# Reshaping a nanobody against a bacterial PPC domain

A phenylalanine on a strand of the target, a bacterial PPC domain-containing protein, sat amid several residues of the starting nanobody. Around it lay an aspartate-bearing loop, a helix and further strands. Every structure here was modelled, and each gain, loss or tie is a computed estimate, not a measurement.

Target sequence: MEYLQEENRYLLKLQRGEPVIDSLLRFFTREKIDTGFVRAIGALKNVELGYFDFATKVYLRNKFPATYELLSFQGNISLVDGFPFCHAHVVLGEPTFHTIGGHLFEAEVAVTFEALIEKSSRLVTRKFDPETGLKLWQLG

Starting nanobody: QVQLVESGGGLVQAGGSLRLSCAASGFTSGIPAMAWYRQAPGKEREWVAAINVYSDETKYADSVKGRFTISRDNAKNTVYLQMNSLKPEDTAVYYCYVLNGGFYWGQGTQVTVSA

Modelled complex:
Amino acid sequence: MEYLQEENRYLLKLQRGEPVIDSLLRFFTREKIDTGFVRAIGALKNVELGYFDFATKVYLRNKFPATYELLSFQGNISLVDGFPFCHAHVVLGEPTFHTIGGHLFEAEVAVTFEALIEKSSRLVTRKFDPETGLKLWQLG
Amino acid sequence: QVQLVESGGGLVQAGGSLRLSCAASGFTSGIPAMAWYRQAPGKEREWVAAINVYSDETKYADSVKGRFTISRDNAKNTVYLQMNSLKPEDTAVYYCYVLNGGFYWGQGTQVTVSA
């Protein structure tokens, strides 16, 4: 992991072989990033995706061992139980130029993961939502 | 398959102690934080304590500060709740909770504190 800091912004690069979500959470904990946003591109493999089935209130999960172009990583950082949590969705490119995507549980960096992280000065927490069974943003 | 297995609940007299444990398995990467919640009869589930697994920083609800201690075993994705100076108000089902992309709850373990 390598990074540069400019005010409330971090340019971060994860190395080949690093677990994405674990490495980001370790970074957020070390740098005390409690609220913010993450955007990234790169290449990932061994990706675990989820789709929230609203009818059953359970994530459908699937693992994808191949290597994909990371076309979009959109994540936010908020507090759950007083600690940083990363909620991220991805779009992944296949060799056929078709895409897959979903909620990201974890992935391994296949080539690179190049991120902009923006720390917010305002804290955002998540609260349990009885209708979905998920912890959702609580603003204001 | 994600699993949370709680143990250590039981019946205890006021002023007594219990130690709860929760083992987590089936995650593809490390668990960033683990927490305990509890639910008394007729009440909403309430947060009790949490630990960040990267820093070992702990946080507690005001009602349990100084009496309860959360800790973990780094090697086994296991979290503990040491409950001392128990009060009848601590009577509840205690749930282990893991945040890693989704909500993962254990089945709960009953703690009953008699006057």

Numbering runs sequentially along each chain, without an antibody scheme. All mutations were in the binder, and each trial was built on and compared with the best design so far, called the template.

## 1. Positions 54 and 100

Tyrosine 54 to lysine was paired with asparagine 100 to serine. In CDR2, Tyr54 had hydrogen-bonded to target Asp22 and lain along the helix bearing Leu25, Arg26 and Thr29; in CDR3, Asn100 had grazed target Phe105.

I'd call the pair a heavy loser for predicted binding. No reliable pose emerged. Losing the ring against the helix was the likelier cause, though it was not isolated.

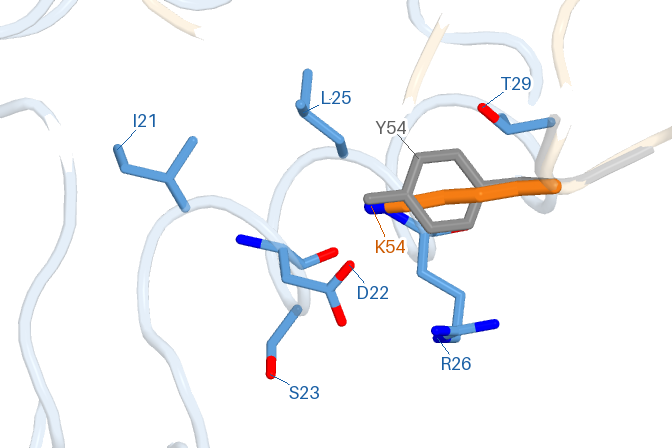
Tyrosine 54 to lysine, overlaid on the template's pose near target Asp22, Leu25, Arg26 and Thr29, with the old side chain gray, the new orange and target residues blue. The close-ups each come from a single predicted structure, whose polar contacts are dashed; the description keeps to bonds found in a majority of the models.

## 2. Positions 55 and 102

Serine 55 to aspartate came with glycine 102 to aspartate. The old residues had only brushed target Thr29 and Phe105, respectively.

The binder bearing both outperformed the template in the prediction and replaced it. Asp55 packed against target Thr29, while Asp102 met target Tyr59 and Phe105 and formed a salt bridge with Arg61. Either may have helped by engaging underused surface.

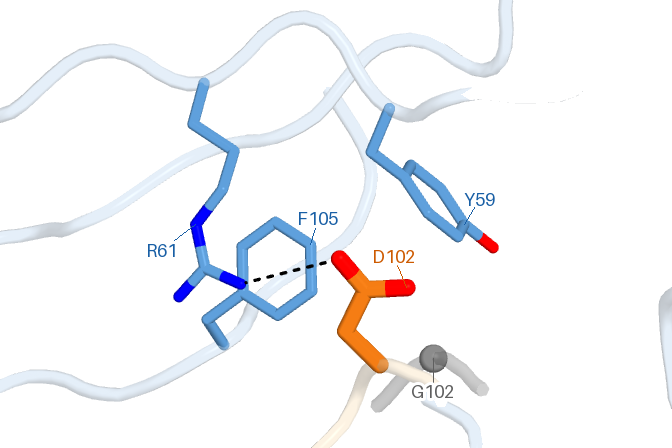
Glycine 102 to aspartate, beside target Tyr59, Arg61 and Phe105.

## 3. Positions 103 and 104

Phenylalanine 103 to tyrosine accompanied tyrosine 104 to aspartate. Phe103 had rested on target Leu134 and Lys135, and Tyr104 had hydrogen-bonded to target Arg61.

Compared with the template, the pair was predicted to preserve affinity, and it was not kept. Tyr103 shifted to target Phe128, Asp104 found no steady partner, and the binder's Asp102 left target Phe105. This end of CDR3 seemed adaptable.

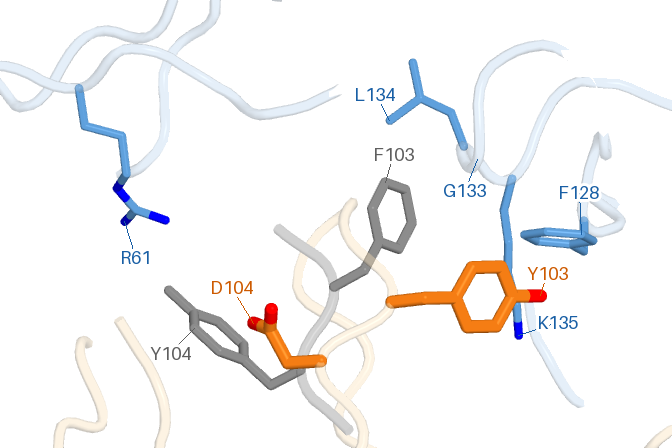
Phenylalanine 103 to tyrosine and tyrosine 104 to aspartate, near target Arg61, Phe128, Leu134 and Lys135.

## 4. Positions 29 and 59

Serine 29 to valine was combined with lysine 59 to isoleucine. In CDR1, Ser29 had touched target Asp22 and hydrogen-bonded to Glu106; in CDR2, Lys59 had packed against target Gly82 and Phe83.

Carrying these mutations, the modelled complex appeared much less stable than the template. Ile59 retained the packing, but Val29 merely skimmed target Pro19 and Glu106. Losing the serine hydroxyl or the lysine charge may have hurt.

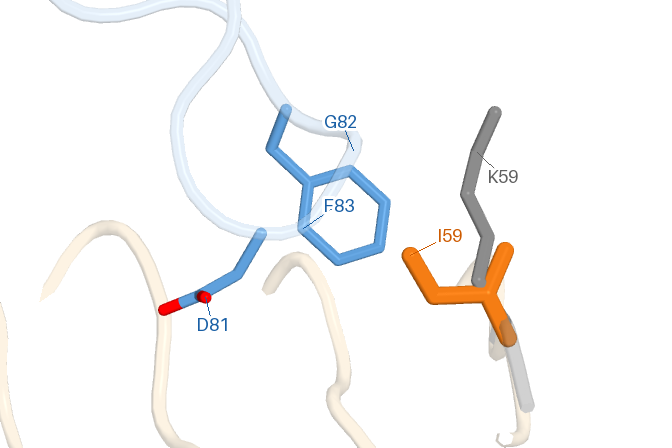
Lysine 59 to isoleucine, beside target Asp81, Gly82 and Phe83.

## 5. Positions 30 and 59

Glycine 30 to tryptophan joined lysine 59 to threonine. The backbone of Gly30 had hydrogen-bonded to target Asp22, and Lys59 had lain against target Gly82 and Phe83.

I'd call this combination a loser for predicted binding, by a wide margin. Its placement was uncertain. Tryptophan may have crowded the helix, or threonine may have been a poor substitute for the long lysine.

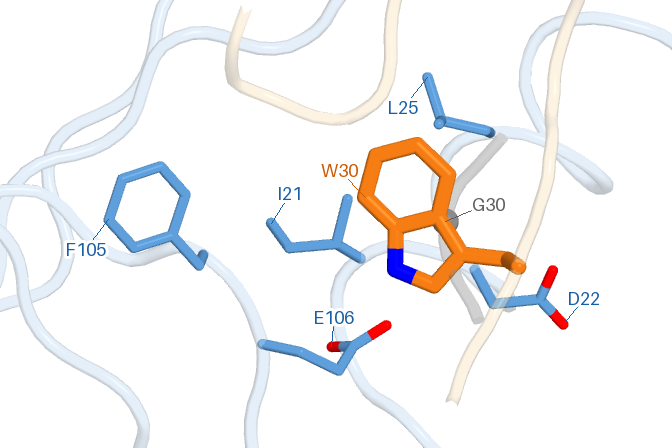
Glycine 30 to tryptophan, overlaid on the template's pose near target Asp22, Leu25 and Glu106.

## 6. Position 102

Aspartate 102 to asparagine removed a charge that had paired with target Arg61, on a side chain also touching target Tyr59 and Phe105.

The binder bearing it was computed to perform like the template, which stayed. Asn102 hydrogen-bonded to the backbone of target Lys57 and Tyr59, and the binder's Asn100 backbone engaged target Arg61. The salt bridge thus seemed replaceable by other polar contacts.

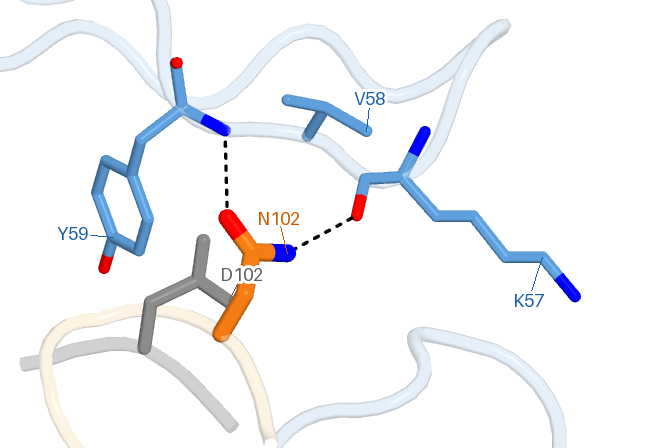
Aspartate 102 to asparagine, with the old binder overlaid on the new pose, beside target Lys57, Val58 and Tyr59.

## 7. Position 99

Leucine 99 to tyrosine altered a CDR3 residue that had packed against target Val80 and Phe85.

Compared with the template, this mutation was predicted to enhance affinity, and it was carried forward. Tyr99 kept those partners, reached target Leu134 and Lys135, and hydrogen-bonded to the Lys135 backbone. The binder's Ala35 also met target Asp81. Tyrosine probably suited this patch because its ring covered hydrophobic surface while its hydroxyl could reach a polar partner.

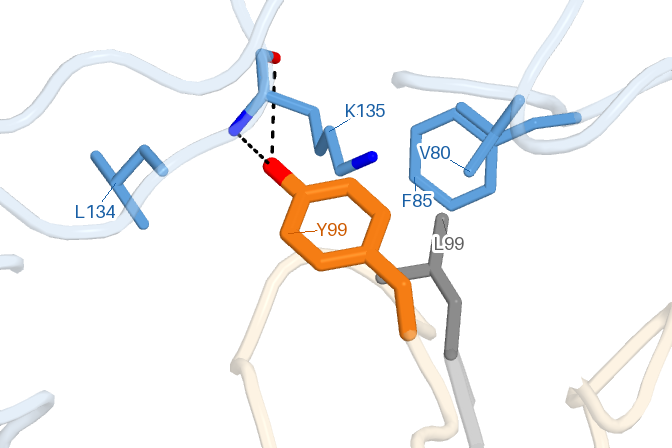
Leucine 99 to tyrosine, among target Val80, Phe85, Leu134 and Lys135.

## 8. Positions 32 and 97

Proline 32 to aspartate went with tyrosine 97 to methionine. Pro32 had leaned on target Leu25, and Tyr97 on target Asp81 and Lys135.

Carrying both, the complex appeared far less stable than the template in the model. No dependable pose was found. A charge beside leucine, a loosened CDR1 or the missing tyrosine could each have contributed.

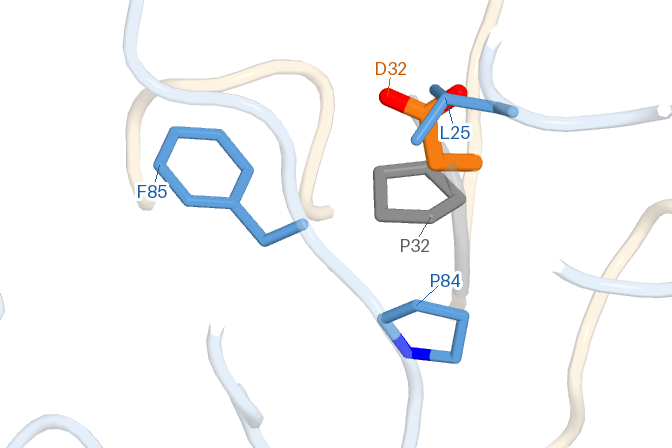
Proline 32 to aspartate, overlaid on the template's pose near target Leu25, Pro84 and Phe85.

## 9. Positions 33 and 97

Alanine 33 to leucine was paired with tyrosine 97 to tryptophan. Ala33 had touched target Phe83, and Tyr97 had packed against target Asp81 and Lys135.

I'd call these mutations together a major loser for predicted binding. Both new residues reached target Val80, while the binder's Tyr99 lost it, and Trp97 left target Asp81. The added bulk probably displaced existing packing.

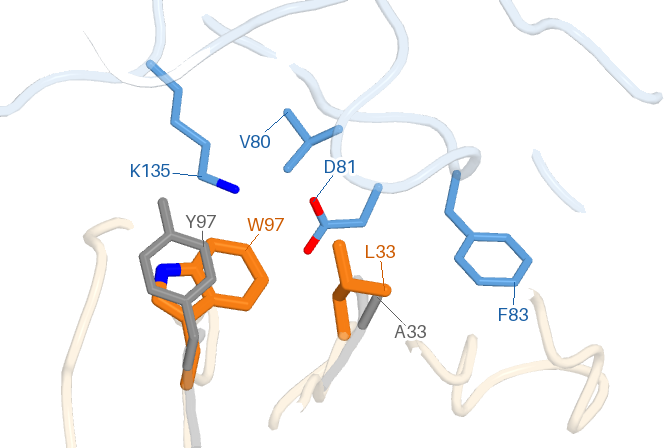
Tyrosine 97 to tryptophan and alanine 33 to leucine, near target Val80, Asp81, Phe83 and Lys135.

## 10. Positions 29 and 57

Serine 29 to lysine came with glutamate 57 to asparagine. Ser29 had hydrogen-bonded to target Glu106; Glu57 had formed a salt bridge with target Lys32 and touched Phe83.

The binder bearing them was predicted to underperform the template. Lys29 hardly reached target Glu106 despite their opposite charges, and Asn57 kept only target Phe83. The binder's Lys59 also lost its hydrogen bond to the target's Gly82 backbone. These missing polar links plausibly explained the decline.

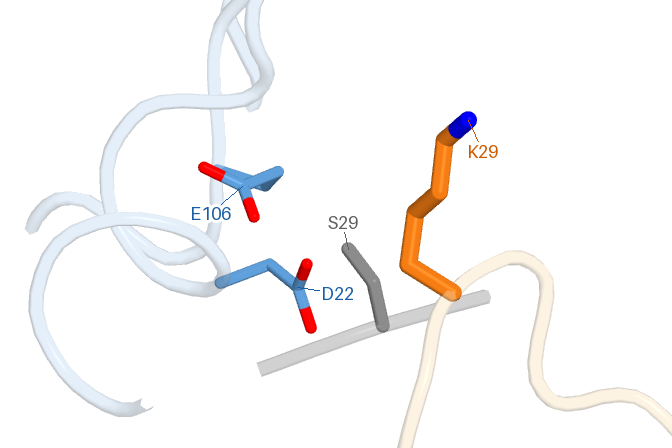
Serine 29 to lysine, near target Asp22 and Glu106.

## 11. Positions 35 and 99

Alanine 35 to proline accompanied tyrosine 99 to tryptophan. Ala35 had touched target Asp81, while Tyr99 had spanned target Val80, Phe85, Leu134 and Lys135.

Compared with the template, the pair was predicted to reduce affinity sharply. Trp99 gained target Arg126 but lost Leu134 and the hydrogen bond to the Lys135 backbone. Pro35 still touched target Asp81, though proline may have strained the binder's own backbone.

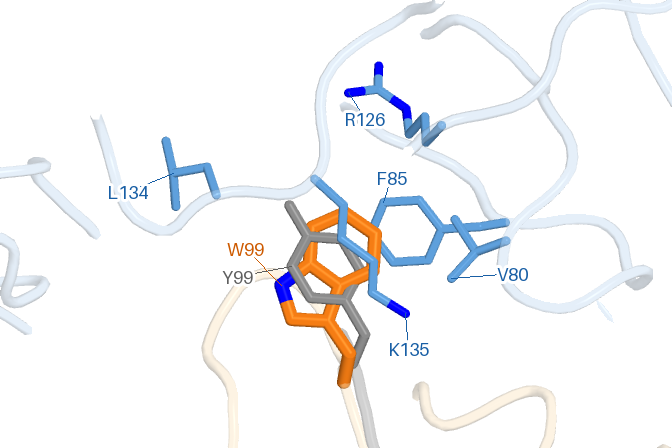
Tyrosine 99 to tryptophan, among target Val80, Phe85, Arg126, Leu134 and Lys135.

## 12. Positions 35 and 54

Alanine 35 to glycine was combined with tyrosine 54 to arginine. Ala35 had met target Asp81, and Tyr54 had covered the target helix from Asp22 to Thr29.

Carrying these mutations, the computed complex appeared much less stable than the template. Arg54 formed a salt bridge with target Asp22 but lost Thr29. Gly35 held no steady contact, and the binder's framework Tyr37 released target Asp81. The new charge pair apparently could not offset these losses.

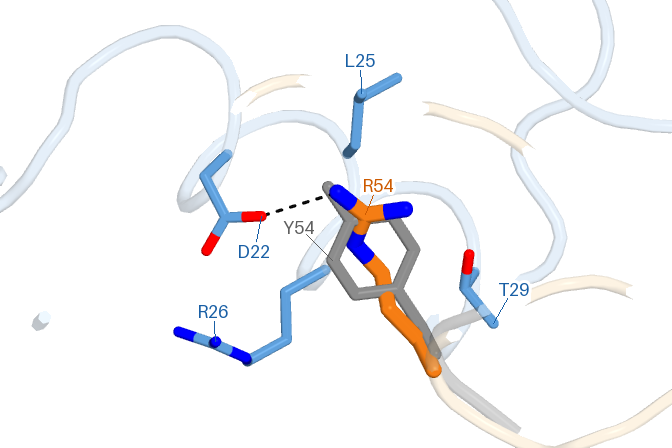
Tyrosine 54 to arginine, beside target Asp22, Leu25, Arg26 and Thr29.

## 13. Position 54

Tyrosine 54 to glycine removed the side chain that had hydrogen-bonded to target Asp22 and packed along its helix.

I'd call it a severe loser for predicted binding. The binder could no longer be placed with confidence. Made alone, this mutation suggested that Tyr54 was an anchor, consistent with the lysine and arginine variants.

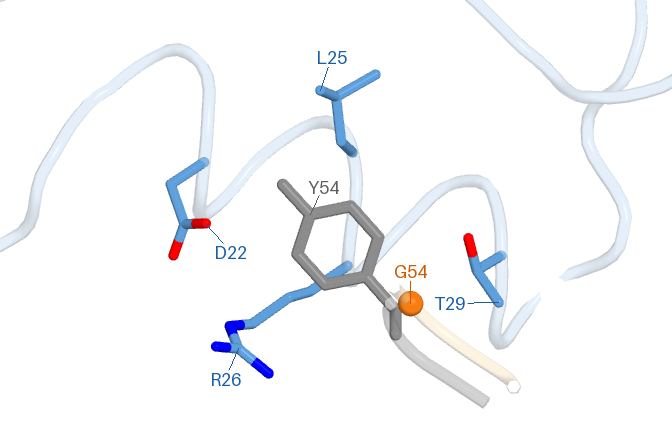
Tyrosine 54 to glycine, overlaid on the template's pose near target Asp22, Leu25, Arg26 and Thr29.

## 14. Positions 58 and 99

Threonine 58 to isoleucine joined tyrosine 99 to valine. Thr58 had grazed target Phe83, and Tyr99 had stretched from target Val80 and Phe85 to Leu134 and Lys135.

The binder bearing both fell far below the template in the prediction. Ile58 remained peripheral, Val99 kept only target Val80 and Phe85, and the binder's Asp102 lost target Arg61 and Phe105. Valine was probably too short to span the patch.

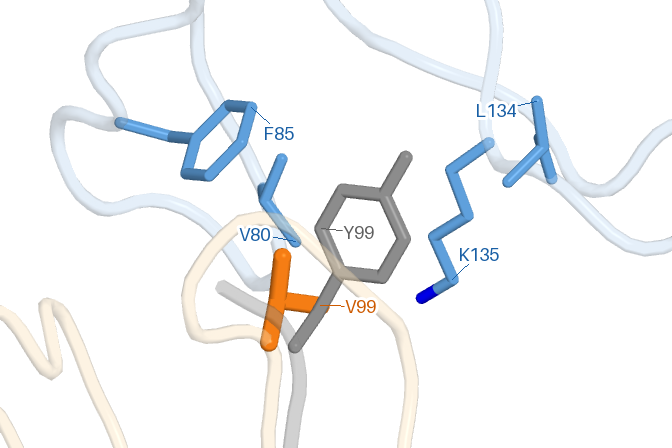
Tyrosine 99 to valine, with target Val80, Phe85, Leu134 and Lys135.

## 15. Position 30

Glycine 30 to valine added a side chain where the template had lightly touched target Ile21, Leu25 and Glu106.

Compared with the template, it was predicted to preserve affinity, and it was not adopted. Val30 packed against target Asp22 and Leu25, but the binder's Ser29 traded target Glu106 for Arg61, and its Ala33 left target Phe83. Gains and losses apparently cancelled.

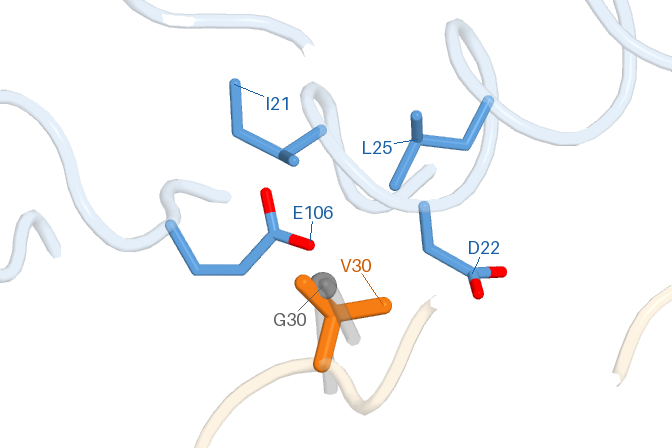
Glycine 30 to valine, near target Ile21, Asp22, Leu25 and Glu106.

## 16. Positions 99 and 101

Tyrosine 99 to leucine, a reversion, went with glycine 101 to phenylalanine. Tyr99 had linked target Val80 and Phe85 with Leu134 and Lys135; Gly101 had skimmed target Tyr59, Phe85, His103, Phe105 and Leu134.

Carrying the pair, the modelled complex appeared less stable than the template. Phe101 packed against target Tyr59, Phe85, His87, His103 and Leu134, while Leu99 touched only target Val80 and Asp81. The new ring seemingly did not make up for the lost tyrosine.

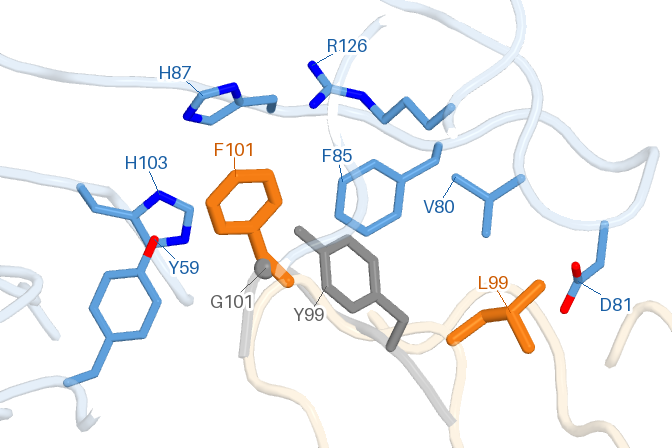
Glycine 101 to phenylalanine and tyrosine 99 to leucine, near target Tyr59, Val80, Phe85, His87 and His103.

## 17. Position 52

Asparagine 52 to methionine replaced a CDR2 residue that had hydrogen-bonded to target Thr29 and packed against Phe83.

I'd call this mutation a big loser for predicted binding. Met52 kept target Phe83, but the hydrogen bond vanished, and the binder's Tyr54 and Asp55 both left target Thr29. The small amide had probably held CDR2 against the helix.

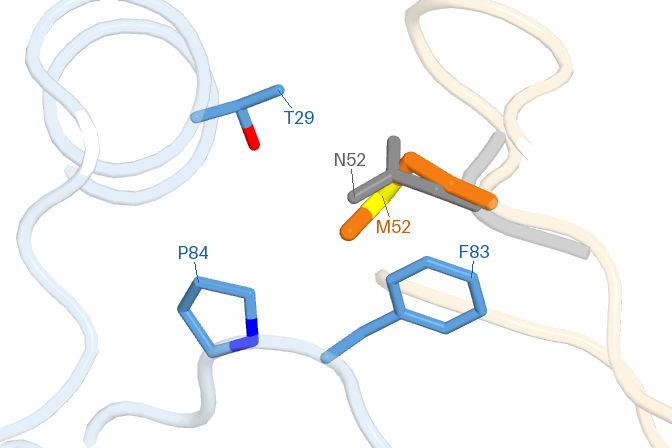
Asparagine 52 to methionine, beside target Thr29, Phe83 and Pro84.

## What this target wants from a binder

The best design came from trial 7 and combined serine 55 to aspartate, glycine 102 to aspartate and leucine 99 to tyrosine. It was predicted to bind far better than the starting nanobody, with a confidently modelled interface.

Final nanobody: QVQLVESGGGLVQAGGSLRLSCAASGFTSGIPAMAWYRQAPGKEREWVAAINVYDDETKYADSVKGRFTISRDNAKNTVYLQMNSLKPEDTAVYYCYVYNGDFYWGQGTQVTVSA

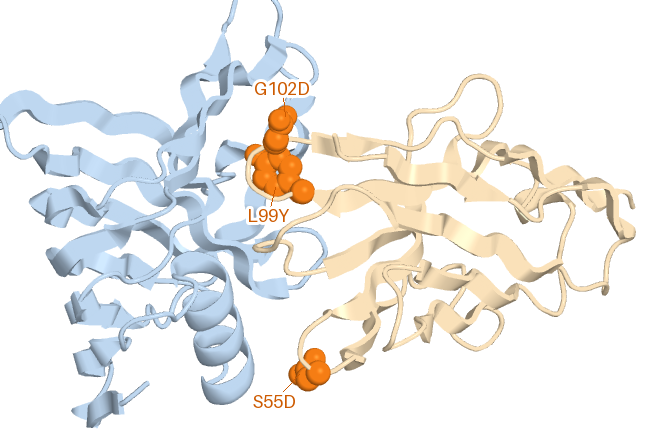
The final complex, with the target pale blue, the binder pale orange and side chains differing from the start as orange spheres.

The predictions favored three binder residues most clearly: Tyr54 along the target helix, Asn52 hydrogen-bonded to target Thr29, and Tyr99 spanning target Val80, Phe85, Leu134 and Lys135. At binder position 102, either aspartate or asparagine suited the strand around target Tyr59, while positions 30, 103 and 104 tolerated some change.

With less certainty, because the mutations came in pairs, they favored retaining the binder's Ser29, Pro32, Glu57, Lys59 and Tyr97, along with compact alanines at 33 and 35 facing target Phe83 and Asp81. They disfavored trading the anchoring tyrosines for charged or smaller residues, crowding target Val80, and replacing well-placed polar side chains with hydrophobic ones.